# Design review: a minibinder against a bacterial radical SAM protein

The starting design was a 64-residue minibinder with six strands, set against a bacterial radical SAM protein, or possibly one domain of it.

Target: MCDLSLKIIDKLNTNNIRCTVLTKGVFPSELGNRNGCSNKNEYGITLVSLNEKFREEFEPNSAKFKDRINSLKYLHKKGFKTWVSMEPYPTPNLIKQDLIEILESVSFVDKIVFGKLNYNIKSSEFKYNKEFYNSLTLTVIKFCKKNGIDCHIKQGTQNQ

Starting design: MIRIRRKSDNTVELIVEEDDGTVFEIEVTADRPAKLVIDDPDGRYTLVLGMDSEGRVYIYERES

Folding the sequences together gives this model.
């Protein structure tokens, strides 16, 4: 995470304002120090793949997926509420991957947000776009219900 | 240096002073997210700042 983000979190907490944080980086372990208002902070990572070649192409300058997960898991073990943003989730013409494998890697979190990929020409050209996201949405909902995870499907991800 | 002023239950003002004396004032509300683009030697970052319905400030950090 960049220094300004960390300074903003700290200053908000010293002023008794709780934070919800999302990053494609790693959380420094110092955030695990529970004091006062910071105990109520919520921490999340963006995770749309486990494939490092996909990360290098589409998320340059981001932390490796395992490092994101491990830093989030540390905060979970310290008693913080944790969450994952699985948005924008890529279509199979960008990458073929197993959503269940990704979900299992973060089954410890309290909340998952799932959403489709907009604003990508290849994703928009995927022939079975509606069927793909409708099917994945059902998978995410079922997984979250089974594991006691709060589920939020981003508006526009499911189509009739 | 960062200073904070709570203006209401739904509004927080961040006042960010950089080392070169530049001052940014950011109003964080539930109505509309604020964007801050940070361009420093280590990279370019976008922060999206807002408030959720429980009065938490959300901080979404993106690298460019």
């Amino acid at each position: 995470m960049c220094d300004l983000s960390l300074k903003i979190i700290d200053k908000l907490n010293t002023n008794n304002i709780r934070c919800t944080v999302l990053t494609k980086g790693v959380f420094p372990s110092e955030l695990g120090n529970r004091n006062g208002c910071s105990n109520k902070n919520e921490y999340g990572i963006t995770l749309v793949s486990l494939n490092e070649k996909f990360r290098e192409e589409f998320e340059p300058n981001s932390a490796k997926f395992k490092d994101r997960i491990n830093s989030l898991k540390y905060l979970h073990k310290k008693g913080f509420k944790t969450w994952v943003s699985m948005e924008p989730y890529p279509t199979p013409n960008l990458i073929k991957q197993d959503l269940i494998e990704i979900l299992e890697s973060v089954s410890f979190v309290d909340k998952i947000v799932f959403g489709k990929l907009n604003y990508n020409i290849k994703s928009s050209e995927f022939k079975y776009n509606k069927e793909f996201y409708n099917s994945l949405t059902l998978t995410v909902i079922k997984f979250c219900k089974k594991n006691g995870i709060d589920c939020h499907i981003k508006q526009g991800t499911q189509n009739q | 240096m960062i200073r904070i002023r709570r203006k209401s239950d739904n509004t927080v003002e961040l006042i960010v002073e950089e080392d070169d004396g530049t001052v940014f004032e950011i109003e964080v509300t539930a109505d509309r997210p604020a964007k801050l683009v940070i361009d420093d030697p280590d990279g370019r970052y976008t922060l999206v700042l807002g408030m959720d319905s429980e009065g938490r400030v959300y901080i979404y950090e993106r690298e460019s």

All structures and binding effects described here were computed, and none was measured in a laboratory.

The binder's sixth strand paired with a target strand, with V57, I59 and E61 making backbone hydrogen bonds to target R18, T20 and L22. Binder I2, I4, L14 and I38 lay against the target helix that includes L4, I8 and K11, while binder R56 formed a salt bridge with target E42. Each trial was compared with the template, the best design up to that point. Mutations always refer to the binder.

## 1. R3E

Following R3E, predicted binding was essentially unaltered. Neither residue at this first-strand position made steady contact with the target, which probably explains why the charge reversal mattered so little. The template stayed as it was.

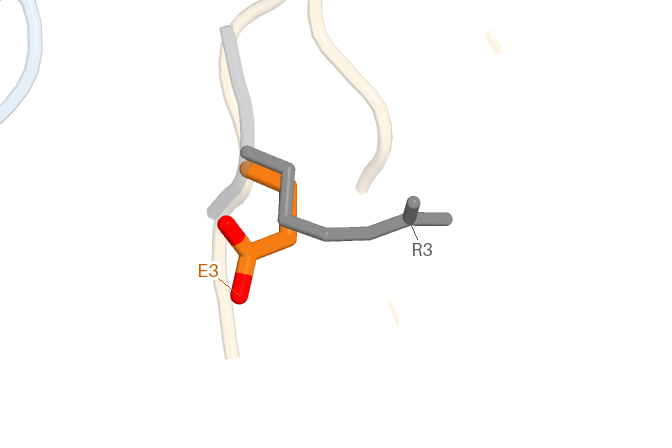
R3E, with no target residue near enough to draw; close-ups show the old side chain in gray, the new in orange and target residues in blue. Only one of the repeated predictions is pictured each time, with dashes for its possible hydrogen bonds; a bond that most other predictions lack is treated as absent in the text.

## 2. E61Y

Modeled binding under E61Y was impaired, and the mutation was dropped. The glutamate had hydrogen-bonded to target S5, T23 and the backbone of C2. Tyrosine kept the C2 bond and the strand pairing, but only packed against S5 and held T23 through a backbone hydrogen bond. Binder Y60 also lost target W83. A bulky ring seemed a poor substitute for a carboxylate among these polar groups.

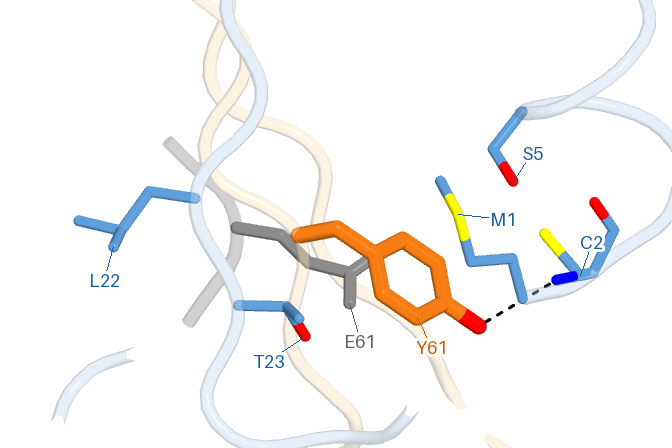
E61Y with target M1, C2, S5, L22 and T23.

## 3. I59M

The I59M variant was predicted to match the template's strength and was not adopted. Isoleucine had rested on target I9 and C19, whereas methionine reached S5, I8 and I9, with strand pairing intact. One hydrophobic fit apparently served as well as the other.

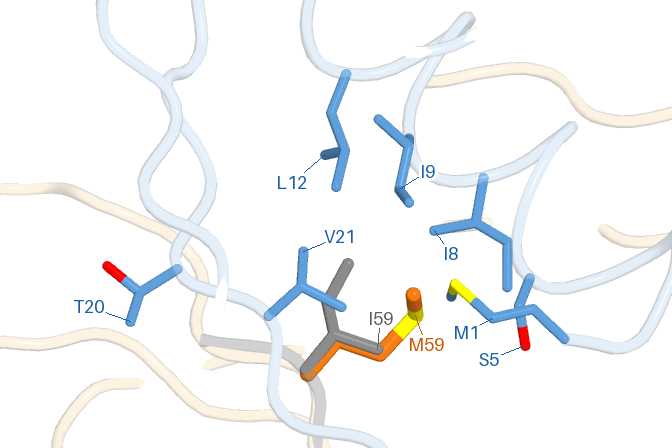
I59M with target residues including S5, I8 and I9.

## 4. I59V

Modeling suggested that, upon I59V, the binder retained its affinity. Valine preserved the contacts with target I9 and C19 and the backbone bonds, so isoleucine's extra carbon appeared dispensable. The template kept I59.

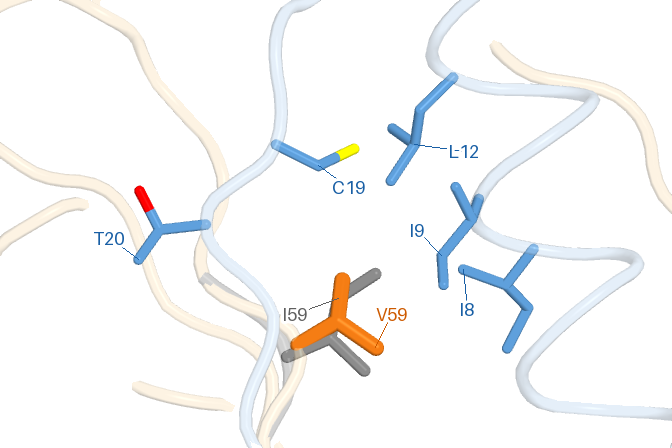
I59V with target I8, I9, L12, C19 and T20.

## 5. I59T

Following I59T, predicted binding was greatly reduced, and the variant was discarded. It could not be placed reliably on the target, so its contacts were unknown. Threonine resembles valine in shape but replaces a methyl with a hydroxyl, suggesting that polarity was costly in the hydrophobic site beside target I9.

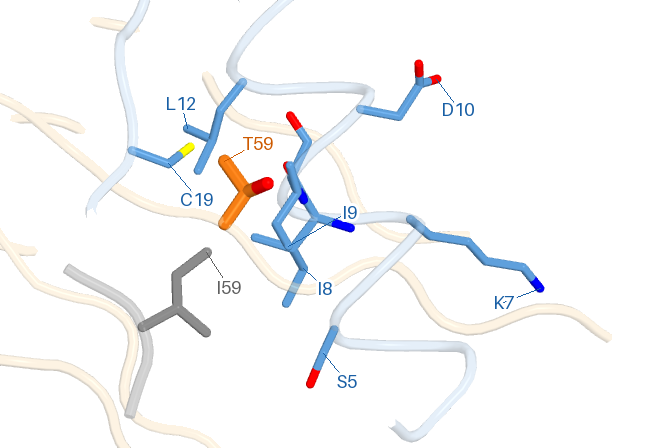
I59T laid onto the earlier design's pose, with target residues including I9 and C19.

## 6. I2V

Computed binding under I2V was improved, and this variant became the template. Valine touched the same target residues as isoleucine: K7, I8 and K11. Binder V16 now reached target L4, although Y58 lost target T20. The shorter side chain may have let the sheet settle better against the helix.

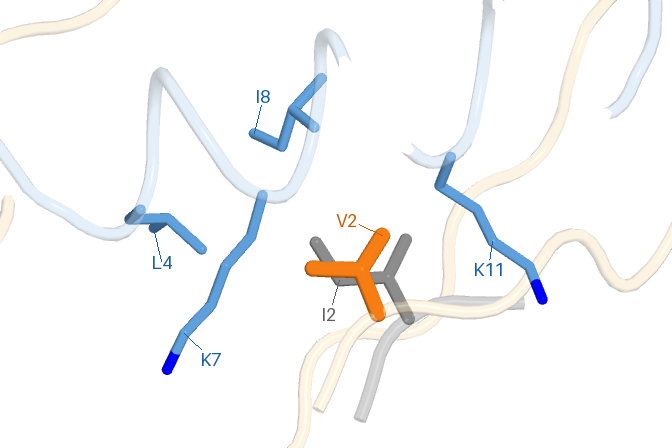
I2V with target L4, K7, I8 and K11.

## 7. Y60E

The Y60E variant lost predicted strength against the template and was rejected. Tyrosine had covered target L22 and W83, but glutamate reached only L22. Binder Y58 picked up both, along with T20, while I59 lost target I9. A charged group was probably ill suited to this nonpolar patch.

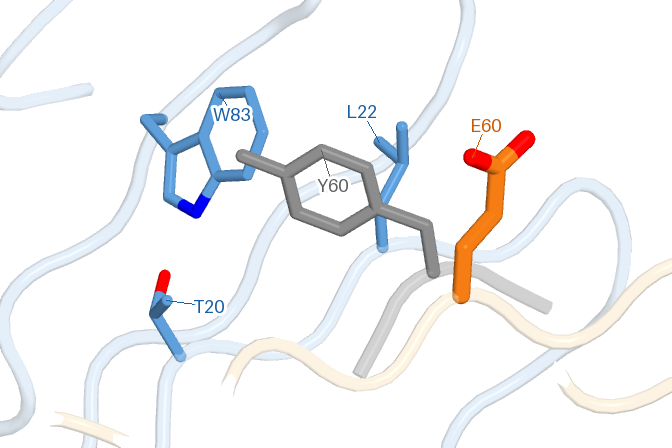
Y60E with target T20, L22 and W83.

## 8. I38V

Modeling suggested that, upon I38V, the binder gained affinity, and the mutation joined I2V in the template. Both side chains at this fourth-strand position met target L4. Nearby, binder D40 gained contact with target C2 and a hydrogen bond to the backbone of D3, so trimming the side chain may have allowed a closer approach.

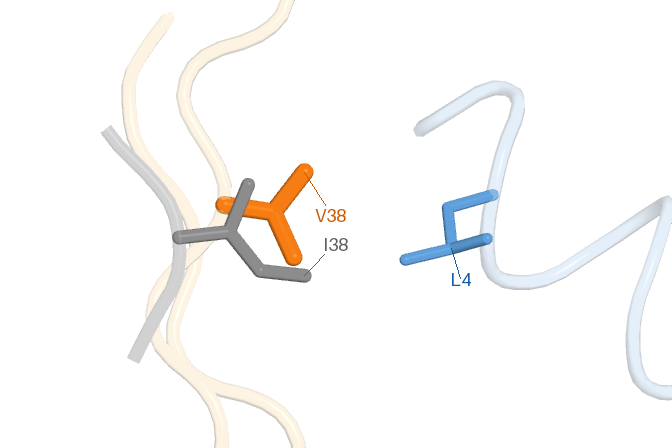
I38V with target L4.

## 9. L14V

Following L14V, expected binding was about the same, and the template kept L14. Valine in the second strand still touched target I8. Elsewhere, binder I4 gained target L12 and binder K7 lost its hydrogen bond to the target N15 backbone, among other shifts that may have offset one another.

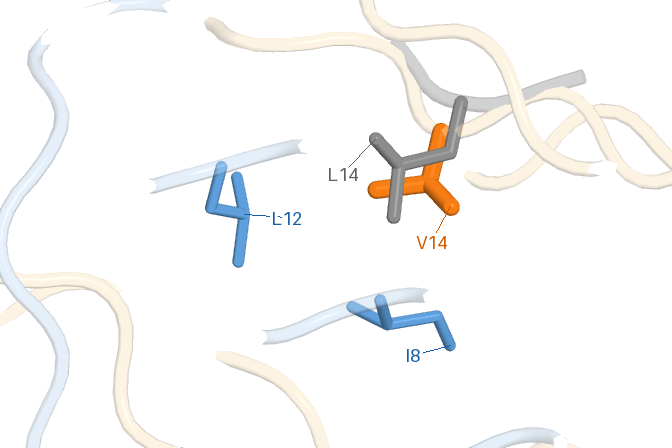
L14V with target I8 and L12.

## 10. E63D

Predicted binding under E63D was preserved. Near the end of the sixth strand, glutamate had lain against target N61 and S62, whereas aspartate formed a salt bridge with target K24. The new ion pair brought no clear benefit, and the mutation was not kept.

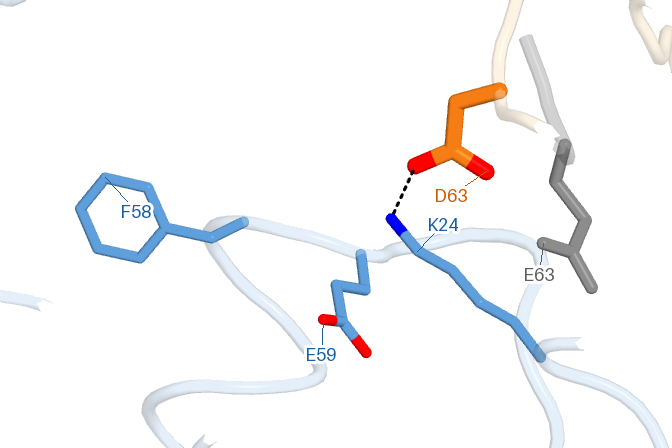
E63D with target K24, F58 and E59, the old binder laid onto the new pose.

## 11. E63K

The E63K variant gained modeled strength over the template and replaced it. Lysine kept the contact with target N61 but not S62. Binder Y45, L47 and L49, all in the fifth strand, gained target M1, C2 and I8 respectively, while I59 lost C19. Lysine made no salt bridge, and its own contacts did not explain the improvement.

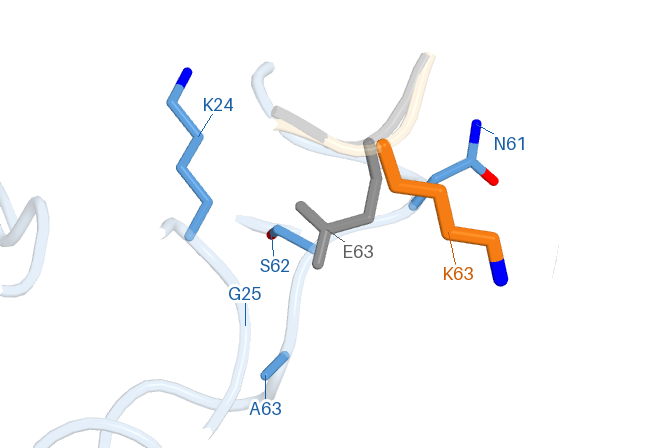
E63K with target residues including K24, N61 and S62.

## 12. L47Y

Modeling suggested that, upon L47Y, the binder lost affinity, so L47 stayed. Leucine had sat against target C2 and L4. Tyrosine gave up C2 and hydrogen-bonded to S5, but binder L14 lost target I8, and binder K7 and D40 lost their bonds to the target backbone. The larger ring may have disturbed the surrounding fit.

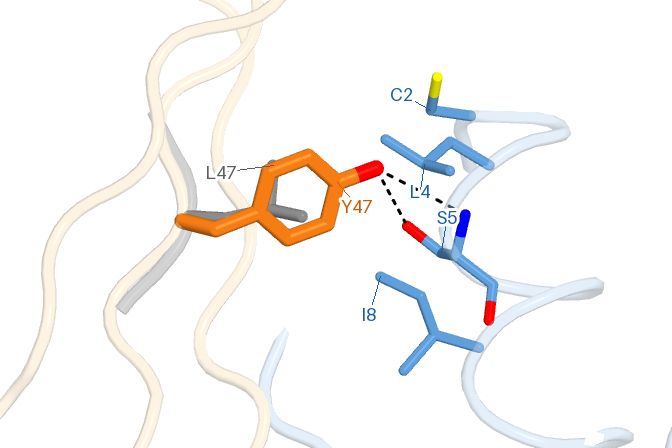
L47Y with target C2, L4, S5 and I8.

## 13. K63L

Following K63L, computed binding was reduced, and the template kept lysine. Leucine still touched target N61, but neighboring binder R62 lost target K24. A hydrophobic side chain may have suited these polar surroundings less well, though the contacts offered little evidence.

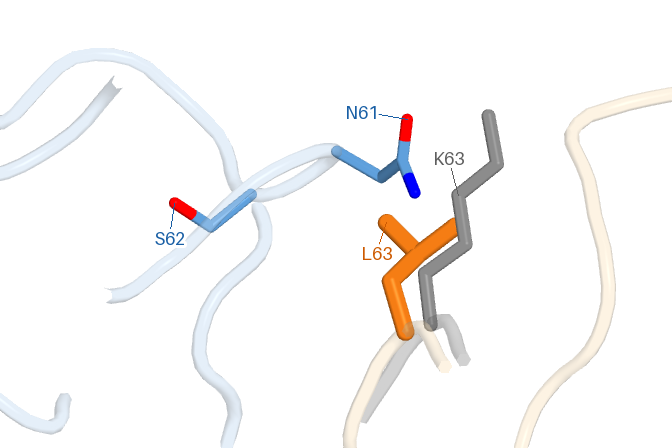
K63L with target N61 and S62.

## 14. Y58W

Predicted binding under Y58W was maintained, and the template did not change. Both aromatic residues only grazed target T20, so the larger ring apparently found no useful extra surface.

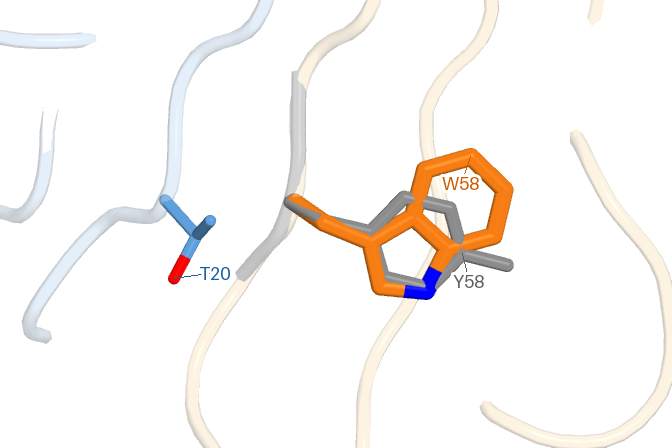
Y58W with target T20.

## 15. I59V

On the current template, the I59V variant again kept the predicted binding strength and was not adopted. Valine retained target I9 and the strand pairing and also touched S5, while binder L49 lost target I8. This supported the inference that hydrophobicity mattered more here than exact size.

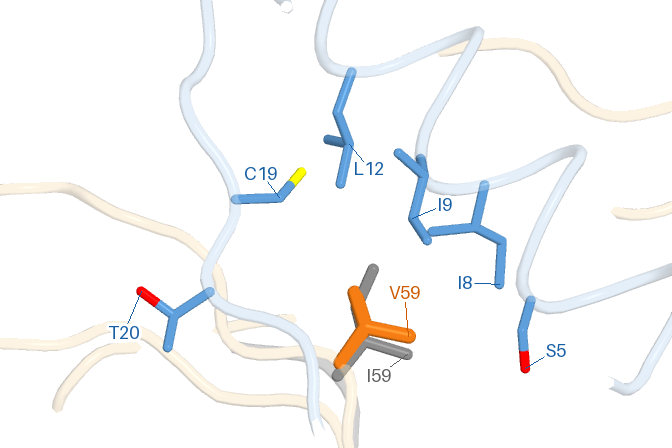
I59V with target residues including S5, I9 and T20.

## 16. I26V

Modeling suggested that, upon I26V, the binder's affinity held level, leaving the template unchanged. Isoleucine in the third strand had only brushed target I8, and valine made no steady contact. So marginal a contact probably contributed little.

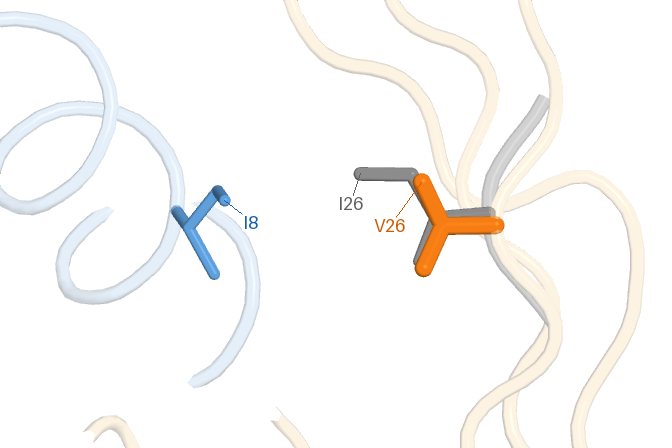
I26V with target I8.

## What the predictions favor

The best design carried I2V+I38V+E63K. It had a confidently modeled interface and was predicted to bind far better than the starting design.

Final design: MVRIRRKSDNTVELIVEEDDGTVFEIEVTADRPAKLVVDDPDGRYTLVLGMDSEGRVYIYERKS

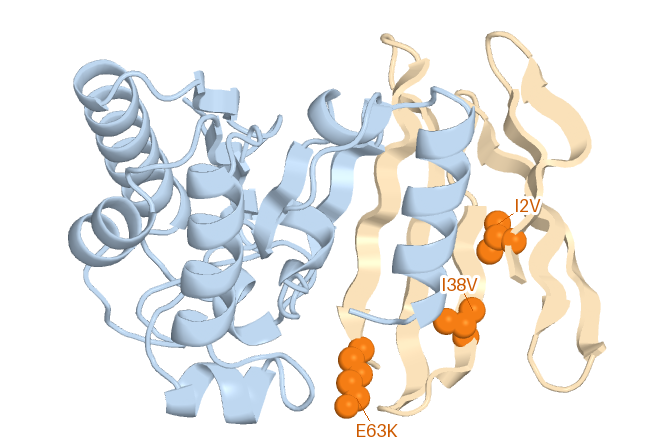
The final complex, with the target pale blue, the binder pale orange and side chains that differ from the start as orange spheres.

The predictions favored a binder that paired with the target strand from R18 to L22 while covering the adjacent helix with hydrophobic side chains. Binder positions 57, 59 and 61 carried that pairing, with R56 adding a salt bridge to target E42. Position 59 needed a hydrophobic residue, and isoleucine, valine and methionine all served. Tyrosine at 60 suited target L22 and W83, and glutamate at 61 suited S5, T23 and the C2 backbone.

Against the helix, valine was preferred to isoleucine at binder positions 2 and 38, and leucine to tyrosine at 47. Shortening was not a general benefit, since it was neutral at 14, 26 and 59. Lysine was the best residue tried at 63, for uncertain reasons, while the changes at 3 and 58 made little difference.

The substitutions to avoid were threonine at 59 above all, followed by glutamate at 60, tyrosine at 47 or 61, and leucine at 63. A new salt bridge or hydrogen bond was not in itself enough to improve predicted binding.